# Substitutions in a nanobody against an Rrf2 family regulator

The target was an Rrf2 family transcriptional regulator from Actinomycetota: MDLTLSRRGDYVVRAAIGLAAAWDGNGAYRKIREVAEEMRLPASYTPQLLGILAKAGLAEAKAGRGGGYRLTRHPEEISLLEVIEAAEGDLVSRRCPLRGGPCRWDDVCALHPTWSRASEAIRAILAGTSLLEVARVDRHLDEGGTIPLPPTGHRRTSHRHGRRRSRGLAAS

The starting binder was a nanobody, numbered sequentially along its chain: QVQLQESGGGLVQAGGSLRLSCAASGSISNINAMTWYRQAPGKQREWVATMYNTGLTDYASSVEGRFTLSRDNAKNTVYLQMNSLKPEDTAVYYCNLREGATRYWGQGTQVTVSS

The two are predicted to dock like this:
Amino acid sequence: MDLTLSRRGDYVVRAAIGLAAAWDGNGAYRKIREVAEEMRLPASYTPQLLGILAKAGLAEAKAGRGGGYRLTRHPEEISLLEVIEAAEGDLVSRRCPLRGGPCRWDDVCALHPTWSRASEAIRAILAGTSLLEVARVDRHLDEGGTIPLPPTGHRRTSHRHGRRRSRGLAAS
Amino acid sequence: QVQLQESGGGLVQAGGSLRLSCAASGSISNINAMTWYRQAPGKQREWVATMYNTGLTDYASSVEGRFTLSRDNAKNTVYLQMNSLKPEDTAVYYCNLREGATRYWGQGTQVTVSS
């Protein structure tokens, strides 16, 4: 089991961070090109990514000079779960985990109580993380800061001039 | 069942200082963030500053450099030191505590900055 975002999910989250980083008390609009460049998104795909956020009610567009995209609410009021589900759909299924289909006893199976609790724990953690927090951590890392990593396996070493976020962290 | 109590508001002259407190009590398991908002009469509520459980802080551009967050983890209390106050800082200041998906609000404390 691999808890990773799709490429679309990764890009949508990056687009959302880009909009959050531009938030300055009054919700300034960002040009599509600026978001794509800052967040290293494919330029031709970025309008679709921002459109996904807009369709979910998380962003809004404004045409013309001074226009672009902005978040519809302050990023402290937007959860990471909302952003992920805008791209991925419902993160957690109520379906039986054993076979991906209907559970053996219609709506339940032996794993159902434990699996449901695990699924709700994932949702709760993501719902409790604001987009503002994610953007603040991104800025912190971009400024050369560090954060504790969970125990996942191999650690990487920093390069002598590692001002950018380190790459190649070996997990699993 | 979390309760928030703001304190430290009052009347101060421009250029002065105030220190707001937000004390959290009740059944607290894990604080994700504590946030200050403010609302002036006739205006929408405005984000001011947030302190995360990591210790990272973030400030609105209108207050950065003048306002400073600090905390006392033993008391579940966050402080907002407000220096170089301006008349436009006049508002009711609200504390918000985020625990998971749940947000708790205090009743607010009035800050009035006279010119």

All structures and effects on binding were computed, and none was tested by experiment.

1. For this binder, T35D, T57D and R98Q together were predicted to hinder binding severely. In CDR3, Arg98 had formed salt bridges with target Glu76 and Glu133, while Thr35 grazed Glu76 and the Thr57 backbone hydrogen-bonded to target Arg136. The variant could not be placed reliably. Removing a positive charge and adding negative ones probably suited this acidic patch poorly, although no substitution was isolated. The starting design remained the template, the best so far.

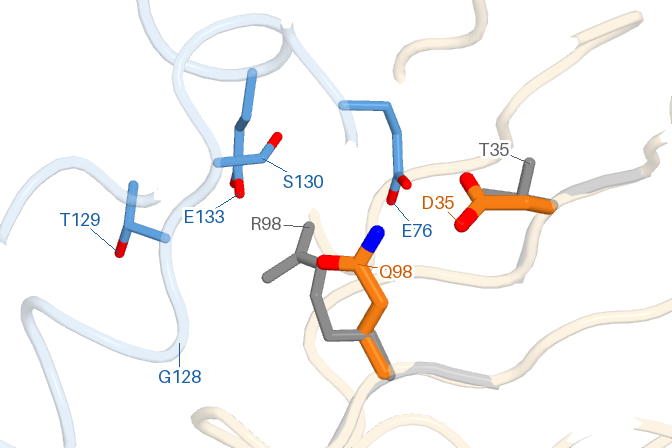
R98Q and T35D are overlaid on the earlier pose near target Glu76 and Glu133, with old side chains gray, new ones orange and target residues blue. Only one of the repeated predictions is pictured each time, with dashes for its possible hydrogen bonds; the text counts only contacts that most of the models share.

2. It seemed that D58L left predicted affinity far lower. In CDR2, Asp58 had rested against target Arg136 and formed a salt bridge with target Arg139. Leucine gave no dependable binding geometry, suggesting that these arginines needed a charged partner. The template kept Asp58.

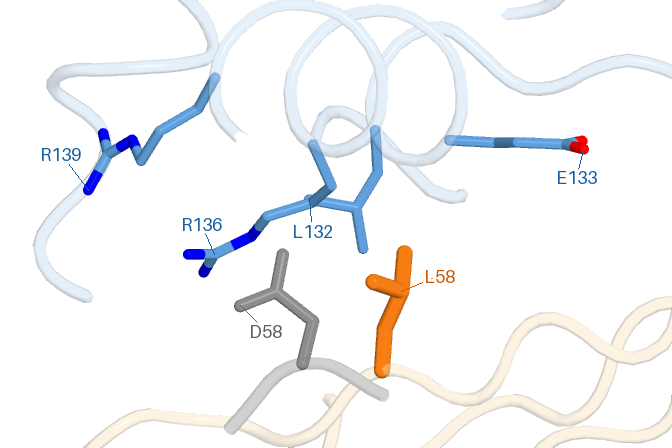
D58L is shown beside target Arg136 and Arg139.

3. The binder was next modified through L56I, and its computed affinity fell. Leu56 in CDR2 had packed against target Arg136, Val137 and His140. Isoleucine is similarly hydrophobic but differently shaped and may have fitted less well, though the variant's position was too uncertain to tell. It was set aside.

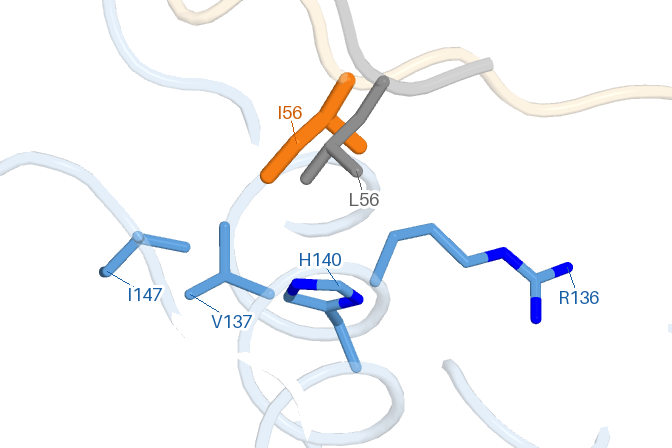
L56I is shown with target Arg136, Val137 and His140.

4. Variant L56T was annotated as affinity-enhancing in the predictions. Of leucine's three target partners, the smaller threonine kept only Arg136. Elsewhere, binder Thr35 gained packing and a hydrogen bond with target Glu76, and binder Asn32 met target Gly128. Binder Tyr52 lost some packing, while the Asp58 salt bridge moved from target Arg139 to Arg136. The benefit may therefore have come from a resettling toward CDR1. This variant became the template.

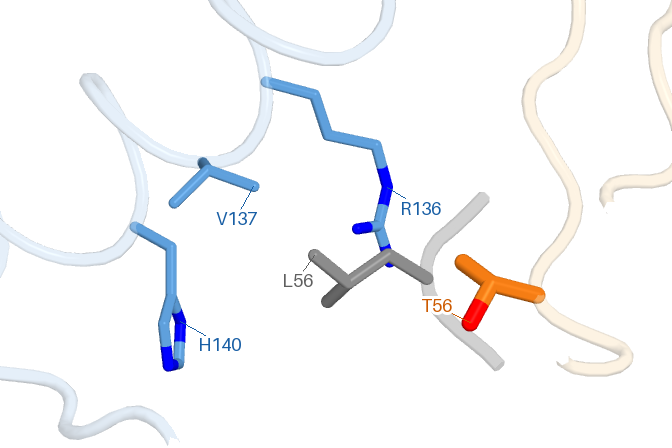
L56T is shown with target Arg136, Val137 and His140.

5. For this template, T35N, T50K and R103N were expected to hinder binding greatly. Binder Thr35 had hydrogen-bonded to target Glu76, Arg103 had held both its charged group and its backbone, and Thr50 had lain just within reach. No convincing complex emerged, plausibly because the grip on that glutamate was disrupted. The template stayed.

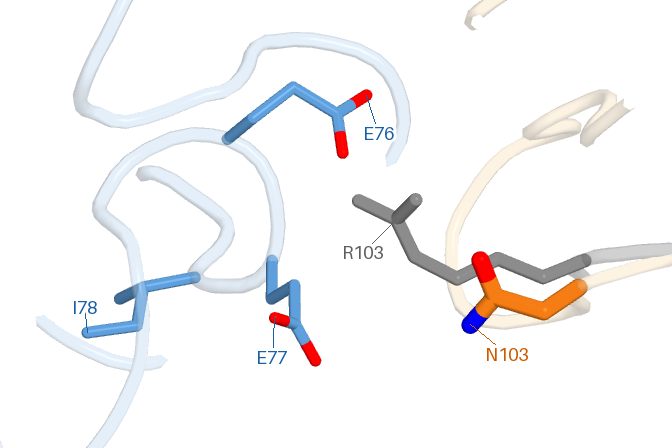
R103N is overlaid on the earlier pose beside target Glu76, Glu77 and Ile78.

6. It appeared that T50N, Y52F and R103K left modelled affinity much lower. Binder Phe52 added packing on target Leu132, and Asn50 remained marginal. Lys103, however, only brushed target Glu76, which also lost its hydrogen bonds to binder Thr35 and Tyr37, the latter turning to target Glu77. Lysine keeps arginine's charge but lacks its broad hydrogen-bonding group, which may have mattered here. The variant was dropped.

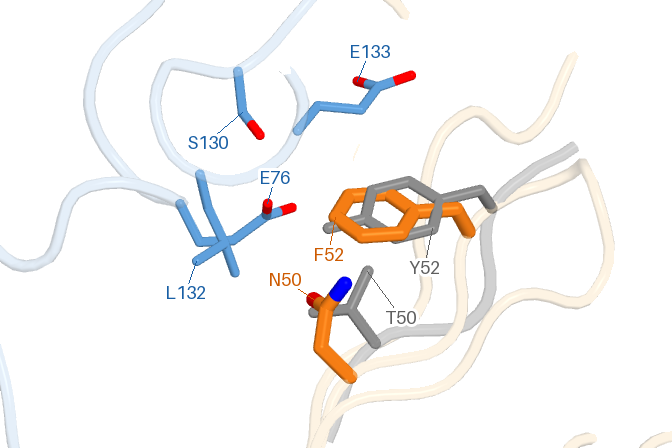
Y52F and T50N are shown near target Glu76, Leu132 and Glu133.

7. The binder was altered through T50K, Y52N and G100Y, and its predicted affinity fell sharply. Binder Tyr52 had leaned on target Glu133, while Thr50 and Gly100 had only skimmed the target. Lost aromatic packing or crowding by larger side chains could have been responsible, but there was no trustworthy pose to distinguish them. The template was unchanged.

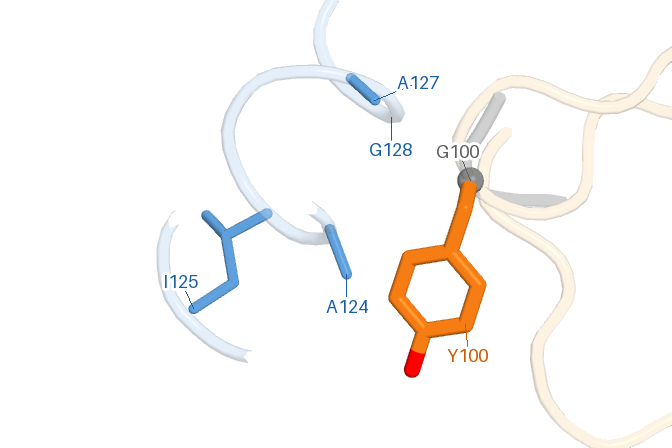
G100Y is overlaid on the earlier pose near target Ala124, Ala127 and Gly128.

8. Variant D58E, R98S, R103S was annotated as strongly affinity-lowering in the calculations. The template's salt bridges to target Glu76 and Arg136 gave way to a different pose. Binder Glu58 lay against target Lys31, Ile32 and Arg33, Ser98 reached target Ser44, and Ser103 found no lasting partner. Losing both arginines probably released the original site, and the variant was not kept.

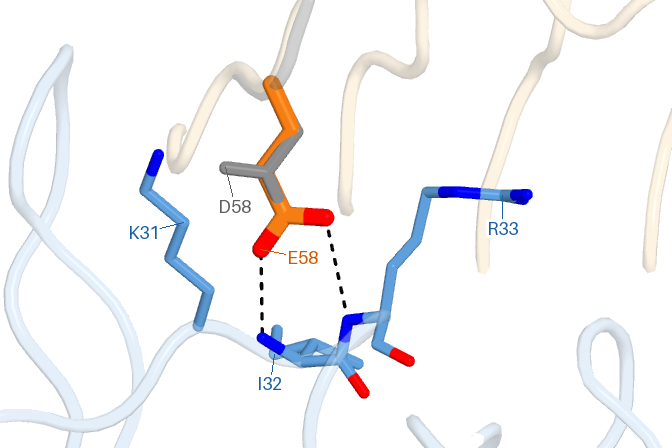
D58E is shown near target Lys31, Ile32 and Arg33, with the old binder overlaid on the new pose.

9. For this binder, N32Q, Y52F and T56L were predicted to help binding. Phe52 packed against target Leu132, Glu133 and Arg136, where tyrosine had engaged only Glu133. The restored Leu56 recovered target Val137 and His140, and binder Asp58 paired with target Arg139 again instead of Arg136. Gln32 kept the contact with target Gly128. Broader CDR2 packing was a plausible cause, but threonine had earlier beaten leucine, so the preference at position 56 may have depended on its neighbours. All three substitutions entered the template.

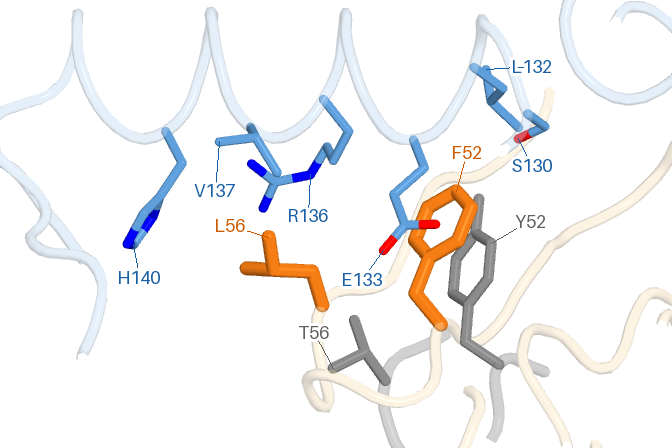
Y52F and T56L are shown against target Leu132, Glu133, Arg136, Val137 and His140.

10. It seemed that N53D, L56F and D58I left expected affinity far lower. Binder Asn53 had lightly touched target Glu133, Leu56 had lain along the same helix, and Asp58 had paired with target Arg139. The binding mode became uncertain. As with D58L, losing the carboxylate was a likely cause, perhaps compounded by bulk at 56 and repulsion at 53. The template stood.

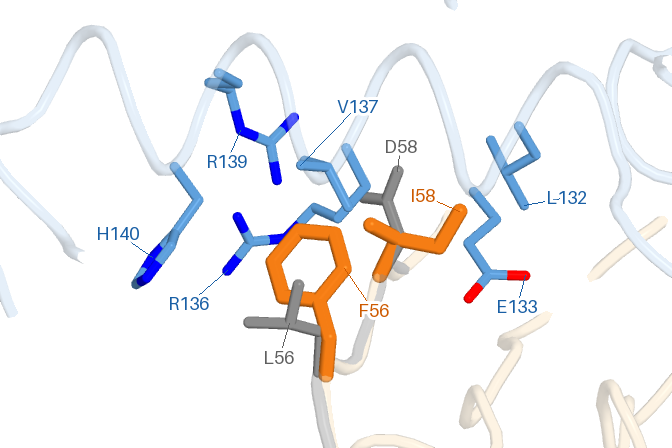
L56F and D58I are overlaid on the earlier pose near target Arg136, Val137, Arg139 and His140.

11. The binder was modified through F52Y, R98S and R103K, and its computed affinity dropped steeply. Phe52 had covered target Leu132, Arg98 had hydrogen-bonded to the backbone of target Ala127, and Arg103 had gripped target Glu76. No reliable arrangement was found. Replacing both arginines again looked costly, though the tyrosine could have contributed. Nothing was carried forward.

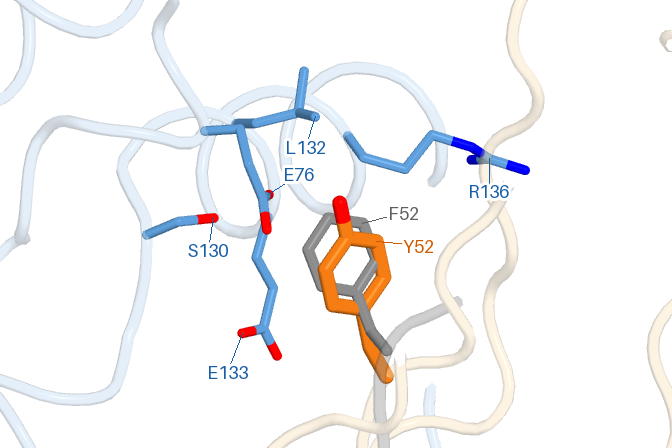
F52Y is shown near target Leu132, Glu133 and Arg136.

12. Variant T54N, T57D, E99Q was annotated as affinity-enhancing in the predictions. Binder Asn54 grazed target Val137 rather than Glu133, Asp57 kept the backbone hydrogen bond to target Arg136, and position 99 still had no steady partner. Binder Tyr37 gained a hydrogen bond to target Glu77, while Thr35 lost its bond to target Glu76 and Gln32 loosened from target Gly128. These contacts did not explain the gain. The variant became the template.

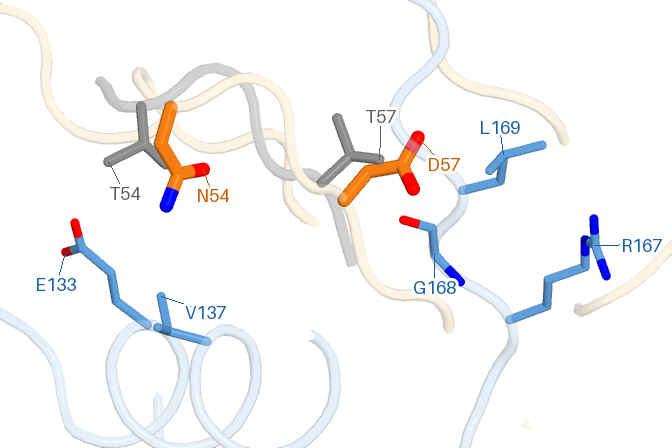
T57D and T54N are shown with target Glu133, Val137, Arg167 and Leu169.

13. For this template, D57L, R98L and A101I were predicted to hinder binding badly. Binder Arg98 had bridged target Glu76 and Glu133 and hydrogen-bonded to target Gly128 and Ser130, none of which a leucine side chain can do. Ala101 had sat against target Ala127, where isoleucine may have been too large. With no credible pose, both explanations remained inferences. The template was retained.

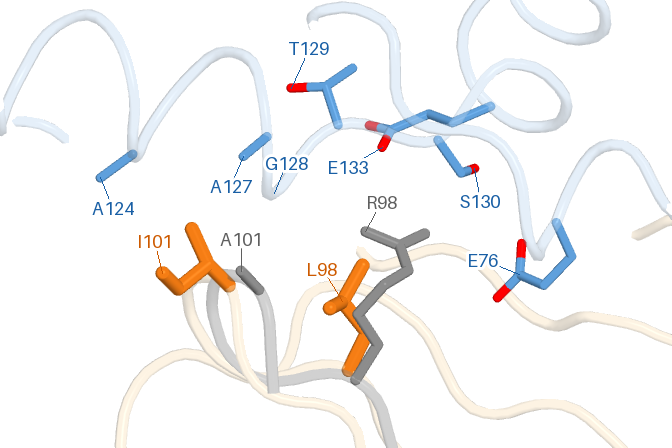
R98L and A101I are shown near target Glu76, Ala127, Gly128, Ser130 and Glu133.

14. It appeared that L56F, R98E and G100T left modelled affinity much lower. In the template's pose, Glu98 would have faced the two target glutamates that arginine had attracted, making repulsion likely. Added bulk at binder positions 56 and 100, beside target Val137 and Gly128 respectively, might also have interfered. The variant had no well-defined placement and was discarded.

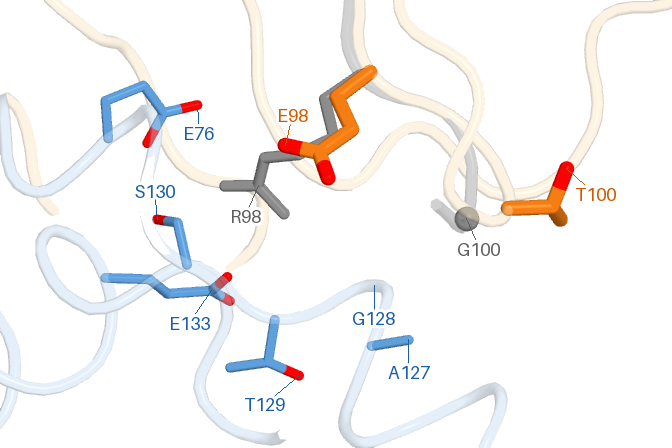
R98E and G100T are overlaid on the earlier pose near target Glu76, Gly128 and Glu133.

15. The binder was changed through Q32N, F52Y and D57T, and its predicted affinity fell a long way. These returns to starting residues preserved their local contacts, and Tyr52 even added a hydrogen bond to the backbone of target Glu133. Binder Thr35 and Trp47 regained contacts with target Glu76, while Tyr37 and Arg98 lost hydrogen bonds to target Glu77 and Ser130, respectively. This exchange did not readily account for so large a loss. The template was kept.

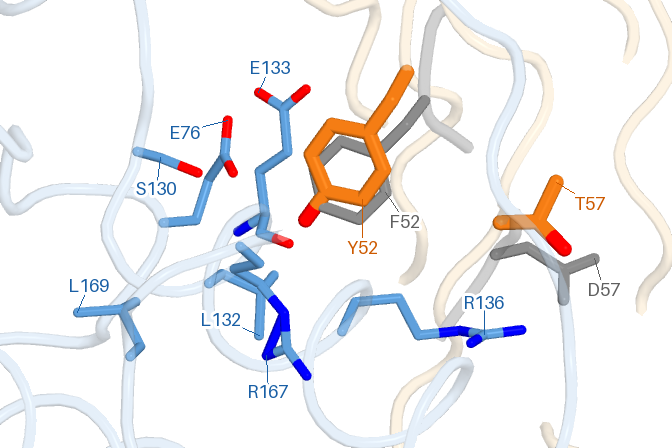
F52Y and D57T are shown with target Leu132, Glu133, Arg136 and Arg167.

The best design overall was variant 12, which carried N32Q, Y52F, T54N, T57D and E99Q and was predicted to bind far better than the start: QVQLQESGGGLVQAGGSLRLSCAASGSISNIQAMTWYRQAPGKQREWVATMFNNGLDDYASSVEGRFTLSRDNAKNTVYLQMNSLKPEDTAVYYCNLRQGATRYWGQGTQVTVSS

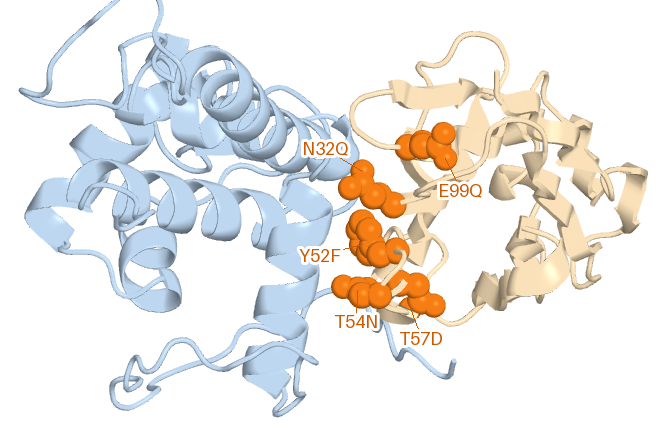
The final complex is shown with the target pale blue, the binder pale orange and side chains that differ from the start as orange spheres.

The predictions favored a binder that matched two oppositely charged patches and packed against the helix between them. On the acidic side, that meant CDR3 Arg98 facing target Glu76 and Glu133, Arg103 holding Glu76, and framework Tyr37 bonding to target Glu77. On the basic side, it meant Asp58 beside target Arg136 and Arg139, supported by the backbone of binder residue 57. Between them, binder Trp47, Thr50 and Phe52 covered target Leu132, while Leu56 reached target Val137 and His140. Threonine also served at 56 in an earlier template, and the five retained substitutions were supported only as groups.

The predictions argued against a hydrophobic residue at binder position 58 and isoleucine at 56. Every variant that replaced Arg98 or Arg103, enlarged Thr50 or put phenylalanine at 56 also fared far worse, though always alongside other substitutions. The favored course was to preserve both arginines and Asp58, and to refine the packing around them.